# A helical minibinder against a mavirus FNIP repeat protein

A tyrosine ends the target chain and marks one edge of the binding site, a run of largely hydrophobic strands bordered by loops with charged residues. The target was the FNIP repeat-containing protein of Cafeteriavirus-dependent mavirus, possibly a single domain of it, and the binder was a 93-residue minibinder. All structures and changes in binding were computed, and none was measured in the lab.

Target sequence: MTFNVHCFNRFSNDLNITIKFNKIYNVEFPNNTTNIIFGDEFNQPLNKVKWPESLKCVVFGKRFNQTLEKVILPDSVITIIFLGCYNQSLDYVKWPKLLKELFFDDKRFNQPLNFLPESLNLLQFHFRNNNKSKILRESQNIPRYTKVKWGY

Starting binder: MSKRIRKKRKNLKEIIKSKKKKRKLYEWIERRKKKLEKKLKKVLKRLEKAEKSGGSSSEIEKYRKEIEKIREEQGELDLLQVSFIFENRKHSN

In silico complex, binder last:
Amino acid sequence: MTFNVHCFNRFSNDLNITIKFNKIYNVEFPNNTTNIIFGDEFNQPLNKVKWPESLKCVVFGKRFNQTLEKVILPDSVITIIFLGCYNQSLDYVKWPKLLKELFFDDKRFNQPLNFLPESLNLLQFHFRNNNKSKILRESQNIPRYTKVKWGY
Amino acid sequence: MSKRIRKKRKNLKEIIKSKKKKRKLYEWIERRKKKLEKKLKKVLKRLEKAEKSGGSSSEIEKYRKEIEKIREEQGELDLLQVSFIFENRKHSN
């Protein structure tokens, strides 16, 4: 199985990382990598990944659904985007301390969010999310100034 | 890489100024992703069948190139969606 790896710097089109096939073993990211986009077929555990220290944005593709409990993203990360079916528990995730934005772009997402970092400015769900009432009822500690949006 | 996807990415600054255009772009991305997923599934089944039945090496390579092209377009759509999120954030601040 093969995969493409691209990395990019804050959407200036310097570098992009897209991992289209379902294996990461000992992948070394360029040191100046600021954005990683995992491809739509990627669904491997991330607990052994060596993250670049400059990382700002991580995007998970359509099929990613591995627990993040043992994953430690660098504290430089400010944006996390789930483009697909991710629906593992988030109760024990070690969120980056400076995280600003968190996106769940799948209508079936239904996990409570009780331990979000105080830095979080935006929590955004799919505009047709089927579980709006459940998420809001069960997520009792969303930080006071976090904007919660369903859509764009 | 699709010219249409690249053109939409270049036009994001104008698209984010209109709720109607933002919704149209979002729906277009969703529809295109669904079409590519269906196409990928079909080609993957054809490749599997050809490999099991001992199909010609040229037939197998044709399917592999088609899969590579589909997955490249899927990646470009993901980049477009992420770029849209990022541009919308800048405009909303």
């Amino acid at each position: 199985m093969t995969f493409n790896v691209h990395c990019f710097n804050r959407f200036s089109n310097d570098l992009n990382i897209t991992i289209k096939f379902n294996k990461i073993y000992n992948v070394e990211f360029p040191n100046n990598t600021t954005n990683i986009i995992f491809g739509d077929e990627f669904n491997q555990p991330l607990n052994k990944v060596k993250w670049p220290e400059s990382l700002k944005c991580v995007v998970f593709g359509k099929r990613f659904n591995q627990t993040l409990e043992k994953v430690i993203l660098p504290d430089s990360v400010i944006t996390i985007i789930f483009l697909g079916c991710y629906n593992q528990s988030l109760d024990y995730v070690k969120w980056p301390k400076l995280l600003k934005e968190l996106f769940f772009d799948d209508k079936r997402f239904n996990q409570p969010l009780n331990f979000l970092p105080e830095s979080l400015n935006l929590l955004q769900f799919h505009f047709r999310n089927n579980n709006k009432s459940k998420i809001l009822r069960e997520s009792q500690n969303i930080p006071r100034y976090t904007k919660v949006k369903w859509g764009y | 890489m699709s010219k249409r996807i690249r053109k939409k990415r270049k036009n994001l600054k104008e698209i984010i100024k209109s709720k109607k255009k933002k919704r149209k772009l979002y729906e277009w991305i969703e529809r295109r992703k669904k079409k590519l997923e269906k196409k990928l599934k079909k080609v993957l089944k054809r490749l599997e069948k050809a490999e099991k039945s001992g199909g010609s090496s040229s037939e197998i390579e044709k399917y592999r190139k088609e899969i590579e092209k589909i997955r490249e377009e899927q990646g470009e759509l993901d980049l477009l969606q992420v770029s849209f999120i990022f541009e919308n954030r800048k405009h909303s601040n």

In the starting model, the binder's third helix lay across the target's strands, while its second helix reached the loops and the terminal tyrosine, target Y152. Each variant was compared with the parent sequence, meaning the best design up to that point.

## Helix 3 across the strands

The predicted outcome of R71->M, in helix 3, was essentially no change in engagement of the target. The arginine had made a backbone hydrogen bond with target K20. The methionine made one with target N4 instead and rested against target T2 and F3. Elsewhere, binder K33 gained a salt bridge to target D40, while binder Q81 lost its hydrogen bond to target D105. These changes may have offset one another, and the mutation was not kept.

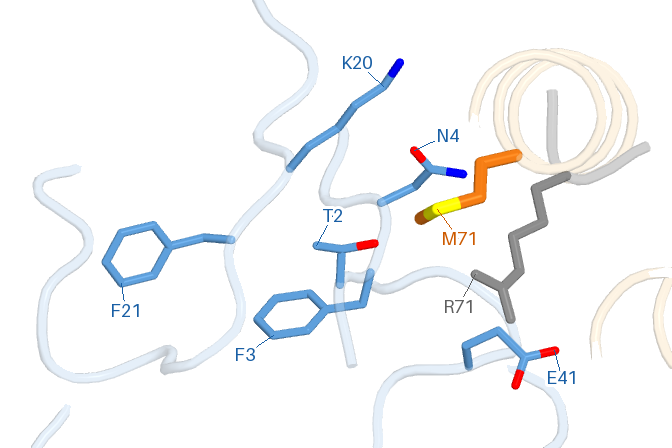
R71->M near target T2, F3, N4 and K20, with the old side chain in gray, the new one in orange and target residues in blue. The close-ups each come from a single predicted structure, whose polar contacts are dashed; the text follows the consensus of the predictions, so the two can differ.

Predicted binding strength for the F86->L variant was higher than for the parent sequence. Farther along helix 3, the phenylalanine had leaned on target F11, whereas the leucine settled among target F8, I81 and F103. A smaller, branched side chain probably fitted this hydrophobic strand surface better than a flat ring. Binder R71 also formed a salt bridge with target E41, though binder R89 lost a hydrogen bond to target T79. This variant became the parent.

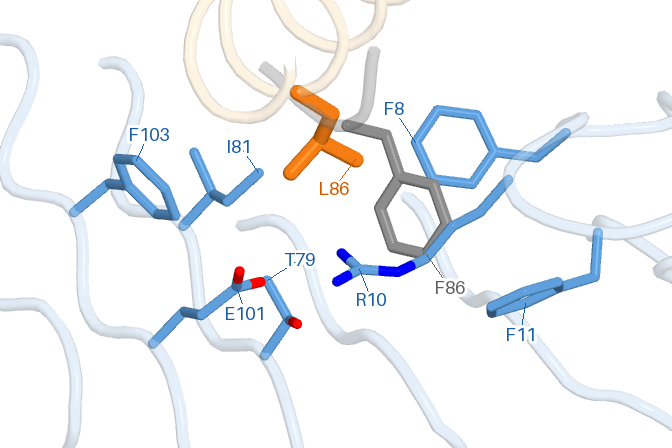
F86->L among target F8, F11, I81 and F103.

Introducing Q81->H into helix 3 left predicted affinity about where it was. Like the glutamine, the histidine lay against target L83 and hydrogen-bonded to target D105, so it appeared able to do the same job here. Binder V82 picked up target I37, while binder D78 lost touch with target L83. The parent retained Q81.

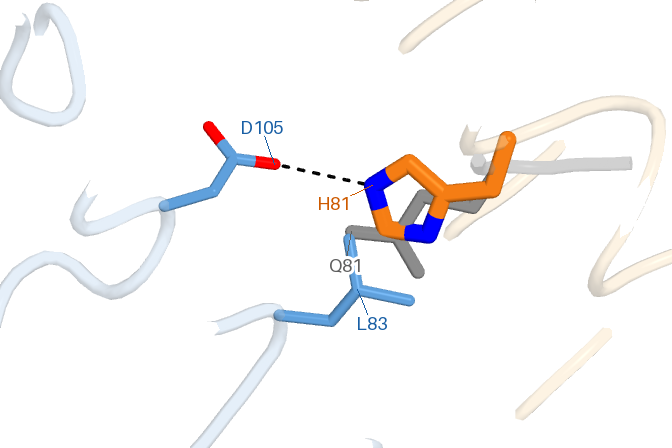
Q81->H beside target L83 and D105.

The variant with L40->A, E76->V and Q81->F was predicted to be far less able to bind and was dropped. Binder L40, in helix 2, had only grazed target E41, and binder E76, in helix 3, had only grazed target H6. Binder Q81 had a clearer role in its hydrogen bond to target D105, which a phenylalanine side chain cannot make. That was a plausible cause, but the variant could not be placed reliably on the target, and none of its mutations was tested alone.

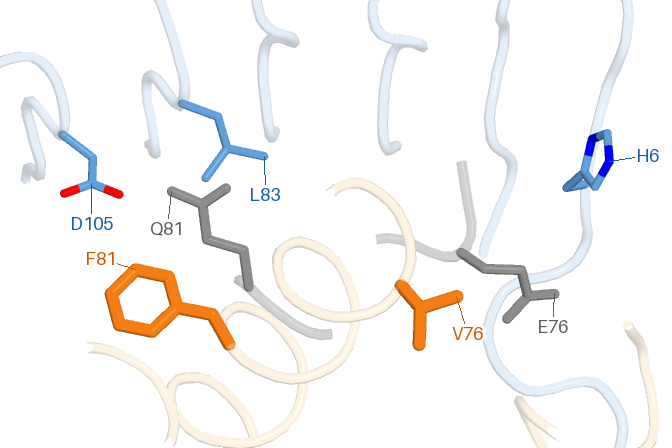
Q81->F and E76->V, with target H6, L83 and D105.

The computed outcome of D78->Q, Q81->N and I85->N, all in helix 3, was a large loss, and the parent stood. Binder D78 had touched target L83 and sat near the similarly charged target D40. Binder Q81 had reached target L83 and D105, and binder I85 had covered target F103 and D105. No trustworthy arrangement emerged for the variant. Shortening residue 81 might have put its partner out of reach, and a polar asparagine at 85 would be a poor cover for an aromatic ring, but these effects could not be separated.

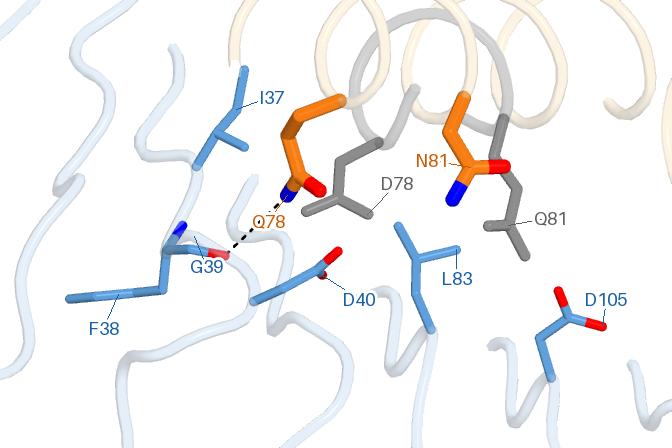
D78->Q and Q81->N near target I37, D40, L83 and D105.

Binding of the variant with E68->D, R71->M and V82->A, again all in helix 3, was modelled as stronger than the parent's. Neither acid at binder position 68 held a consistent contact. Binder R71 had touched target F21 and formed a salt bridge with target E41, whereas the methionine lay against target N4 and E41. Binder V82 had contacted target F8, V59 and L83, and the alanine kept only V59.

Elsewhere, binder Q74 gained contact with target D40 and a hydrogen bond to target E41, and binder L79 reached target I37. A smaller residue at 82 may have let the helix settle differently. R71->M alone had been neutral in an earlier parent, but that did not show which mutation mattered here. All three were carried forward.

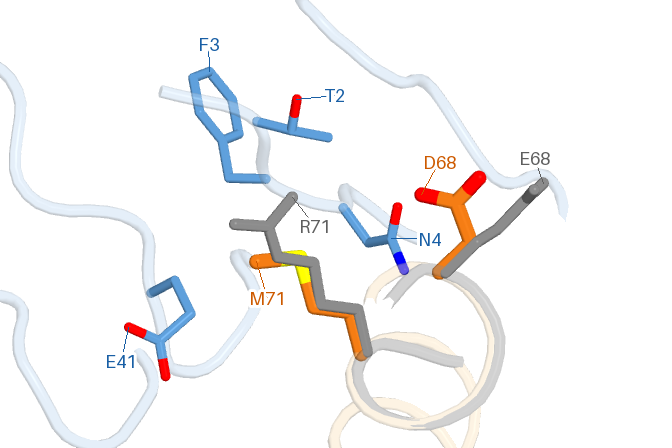
R71->M and E68->D near target T2, F3, N4 and E41, with the old binder laid onto the new pose.

Introducing Q81->H into this new parent lowered its predicted affinity. The histidine again preserved the contact with target L83 and the hydrogen bond to target D105, so its own contacts did not explain the loss. Along the helix, binder M71 parted from target E41, binder Q74 from target D40 and binder D78 from target L83, although binder E30 gained a hydrogen bond to target H126. The ring may have nudged the helix out of position. Glutamine stayed.

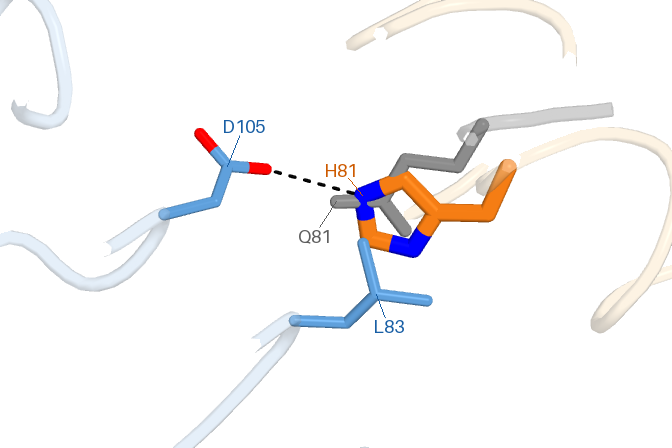
Q81->H with target L83 and D105.

The E72->T variant was expected to leave the binder far less able to bind. This helix 3 glutamate had only brushed target N4, and the threonine formed a hydrogen bond to target K20. Binder D78 gained a hydrogen bond to the backbone of target D40, while binder Q74 lost its contact with that residue. These changes hardly accounted for so large a drop. Threonine's branched side chain is less suited to a helix, which may have contributed. The mutation was discarded.

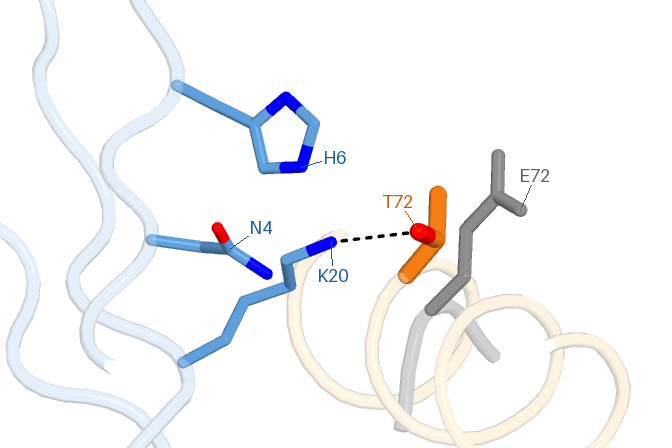
E72->T near target N4, H6 and K20.

## The loops and the terminal tyrosine

The predicted outcome of Y26->R, E61->D and R89->S was an improvement. In helix 2, binder Y26 had hydrogen-bonded to target H126 and rested against H126 and F127. The arginine formed a salt bridge with target D105 and lay along target F127 and Y152, a sensible arrangement for a long cationic side chain between an acid and aromatic rings.

In helix 3, binder position 61 had no lasting contact before or after. Binder R89 gave up a salt bridge to target E101 and contact with target L122, and the serine sat against target F103. No variant isolated any of these changes, and the three entered the parent together.

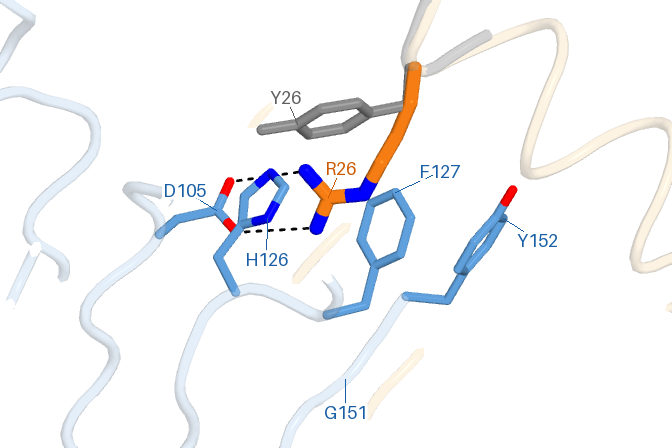
Y26->R among target D105, H126, F127 and Y152.

Computed binding strength for the variant with R9->L, R23->F and L79->Q was about level with the parent's. In helix 1, the leucine lost the arginine's contact with target N13 and its salt bridge to target D14. In helix 2, binder F23 stayed against target Y152, as the arginine had, and added a backbone hydrogen bond to it. In helix 3, binder L79 had touched target F8, L15 and I37, but the glutamine retained only I37. Either the lost contacts mattered little or the change at 23 compensated. The parent was unchanged.

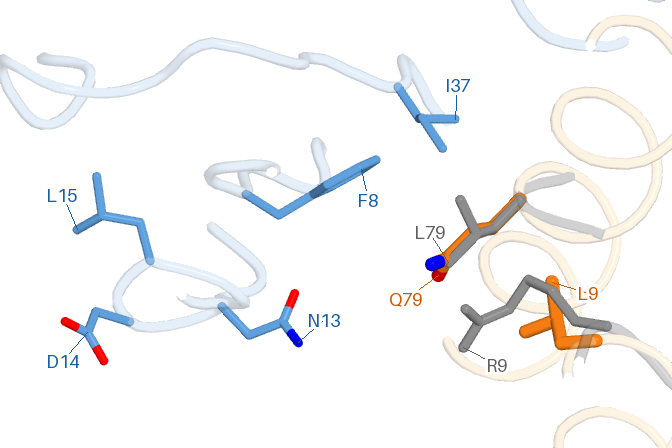
L79->Q and R9->L with target F8, N13, D14, L15 and I37.

Introducing K22->R, L79->V and F84->M sharply lowered predicted affinity, and none was retained. In helix 2, binder R22 touched target Y152 much as the lysine had. Binder V79 kept target I37 but lost F8 and L15, the same contacts that glutamine had shed in a variant with no net penalty. Binder M84, in helix 3, failed to hold the phenylalanine's contact with target Y152, and binder R23 also came away from that tyrosine. Poorer enclosure of its ring was one possible cause, and valine's low helix propensity was another.

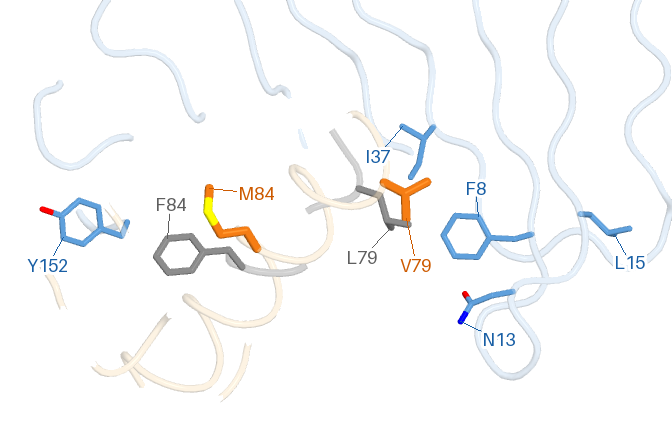
L79->V and F84->M with target F8, L15, I37 and Y152.

## Around target L83 and the neighboring strands

The Q81->H variant of the current parent was predicted to be far less able to bind and was set aside. Once more, histidine matched glutamine in touching target L83 and hydrogen-bonding to target D105. Binder N88 gained contact with target Y152 and binder Q74 lost contact with target D40, which did little to explain the size of the drop. The same mutation had now been neutral, harmful and very harmful in successive parents, so its effect depended on the surrounding sequence.

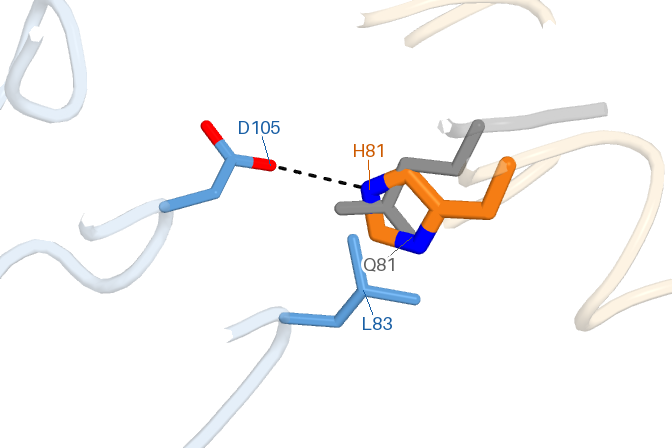
Q81->H next to target L83 and D105.

The modelled outcome of E37->Q, A82->N and S92->R was a large loss, so the parent remained. Binder E37, in helix 2, had formed salt bridges with target K62 and R63, which a neutral glutamine cannot do. Binder A82 had sat against target V59, where a larger, polar residue might fit poorly. Binder S92, in the terminal loop, had lightly touched target K149, which an arginine might repel. Each explanation remained tentative, since the variant had no dependable placement on the target.

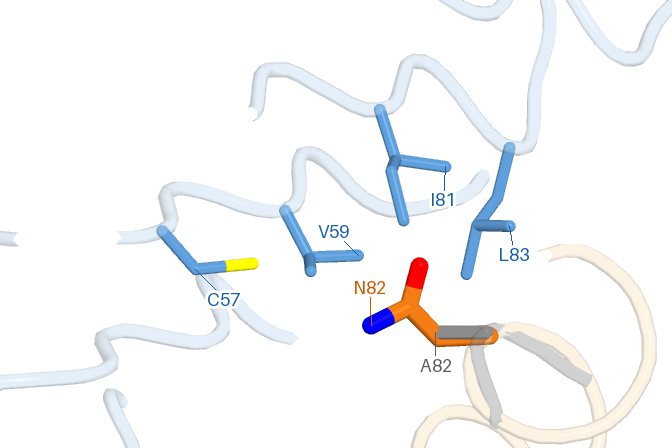
A82->N near target V59, I81 and L83, with the variant laid onto the earlier design's pose.

Predicted binding strength for the variant with K19->M, K22->L and D78->M was far below the parent's. In helix 2, binder M19 made fuller contact with target Y152 than the lysine had, and binder L22 preserved the contact there. Binder M78 removed the acid beside target D40 and spread across target I37, G39, D40 and L83. Those changes looked favorable locally, but binder M71 and Q74 lost their hold on the target's D40 and E41 loop. The methionine at 78 may have displaced that part of the helix. The variant was not kept.

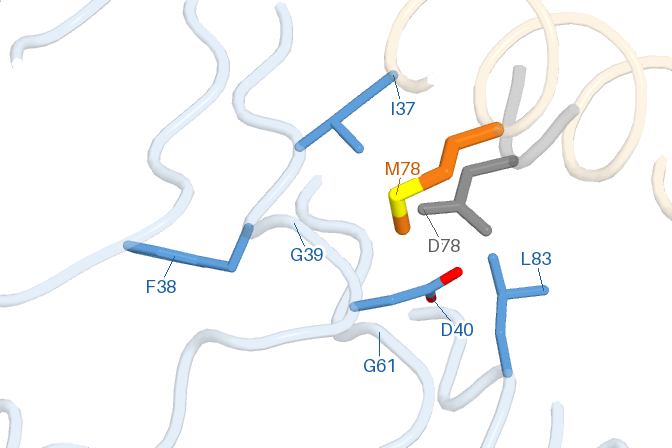
D78->M against target I37, G39, D40 and L83.

Introducing R23->W, E30->Y and L86->K greatly reduced predicted affinity, and the parent was retained. In helix 2, binder W23 kept the arginine's contact with target Y152 and added target F127, while position 30 made no persistent contact as either residue. Binder L86 had rested on target I81 and F103, but the lysine only skimmed target T79, I81 and E101. Binder M71 also left target N4, and binder Q74 left target D40 and E41. Placing a charge on the hydrophobic patch was a likely cause, though it was not tested alone.

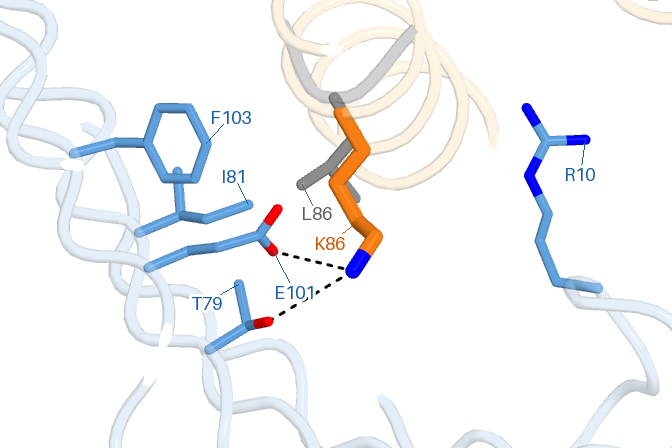
L86->K near target T79, I81, E101 and F103.

## What the target wants

The best design carried Y26->R, E61->D, E68->D, R71->M, V82->A, F86->L and R89->S. Its predicted binding was far better than that of the start, and its interface was modelled with confidence.

Final binder: MSKRIRKKRKNLKEIIKSKKKKRKLREWIERRKKKLEKKLKKVLKRLEKAEKSGGSSSEIDKYRKEIDKIMEEQGELDLLQASFILENSKHSN

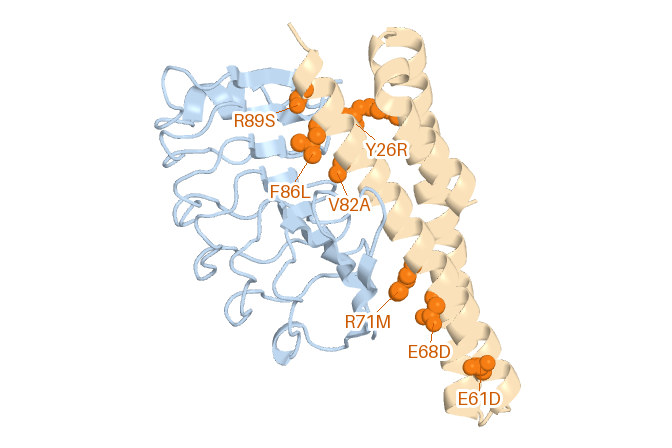
The whole final complex, with the target in pale blue, the binder in pale orange and side chains that differ from the start as orange spheres.

The predictions favored compact, nonpolar side chains on helix 3 over the target's strands. Leucine at binder position 86, against target I81 and F103, had the clearest support as the only improvement made by a single mutation. Binder I85 and the small S89 shared target F103, and binder A82 met target V59. Binder L79 covered target F8, L15 and I37, although glutamine was tolerated there in one combination.

Around this core, the favored design matched the target's charges with polar partners. Binder Q81 and R26 engaged target D105, binder E37 paired with target K62 and R63, and binder D68 paired with target K20. Binder M71 and Q74 held the acidic loop at target D40 and E41, a hold that loosened in many of the poorer variants. Binder K22, R23, R26 and F84 surrounded target Y152, and binder N88 hydrogen-bonded to its backbone.

The predictions argued most directly against threonine at binder position 72 and, in the later parents, histidine at 81. Evidence from combined mutations also cautioned against a charge at 86, asparagine at 82 or 85, loss of the ring at 84 or the acid at 37, and replacement of D78 despite its acidic neighbor. Extra contacts at one position were a poor guide to predicted binding when the rest of helix 3 lost its hold.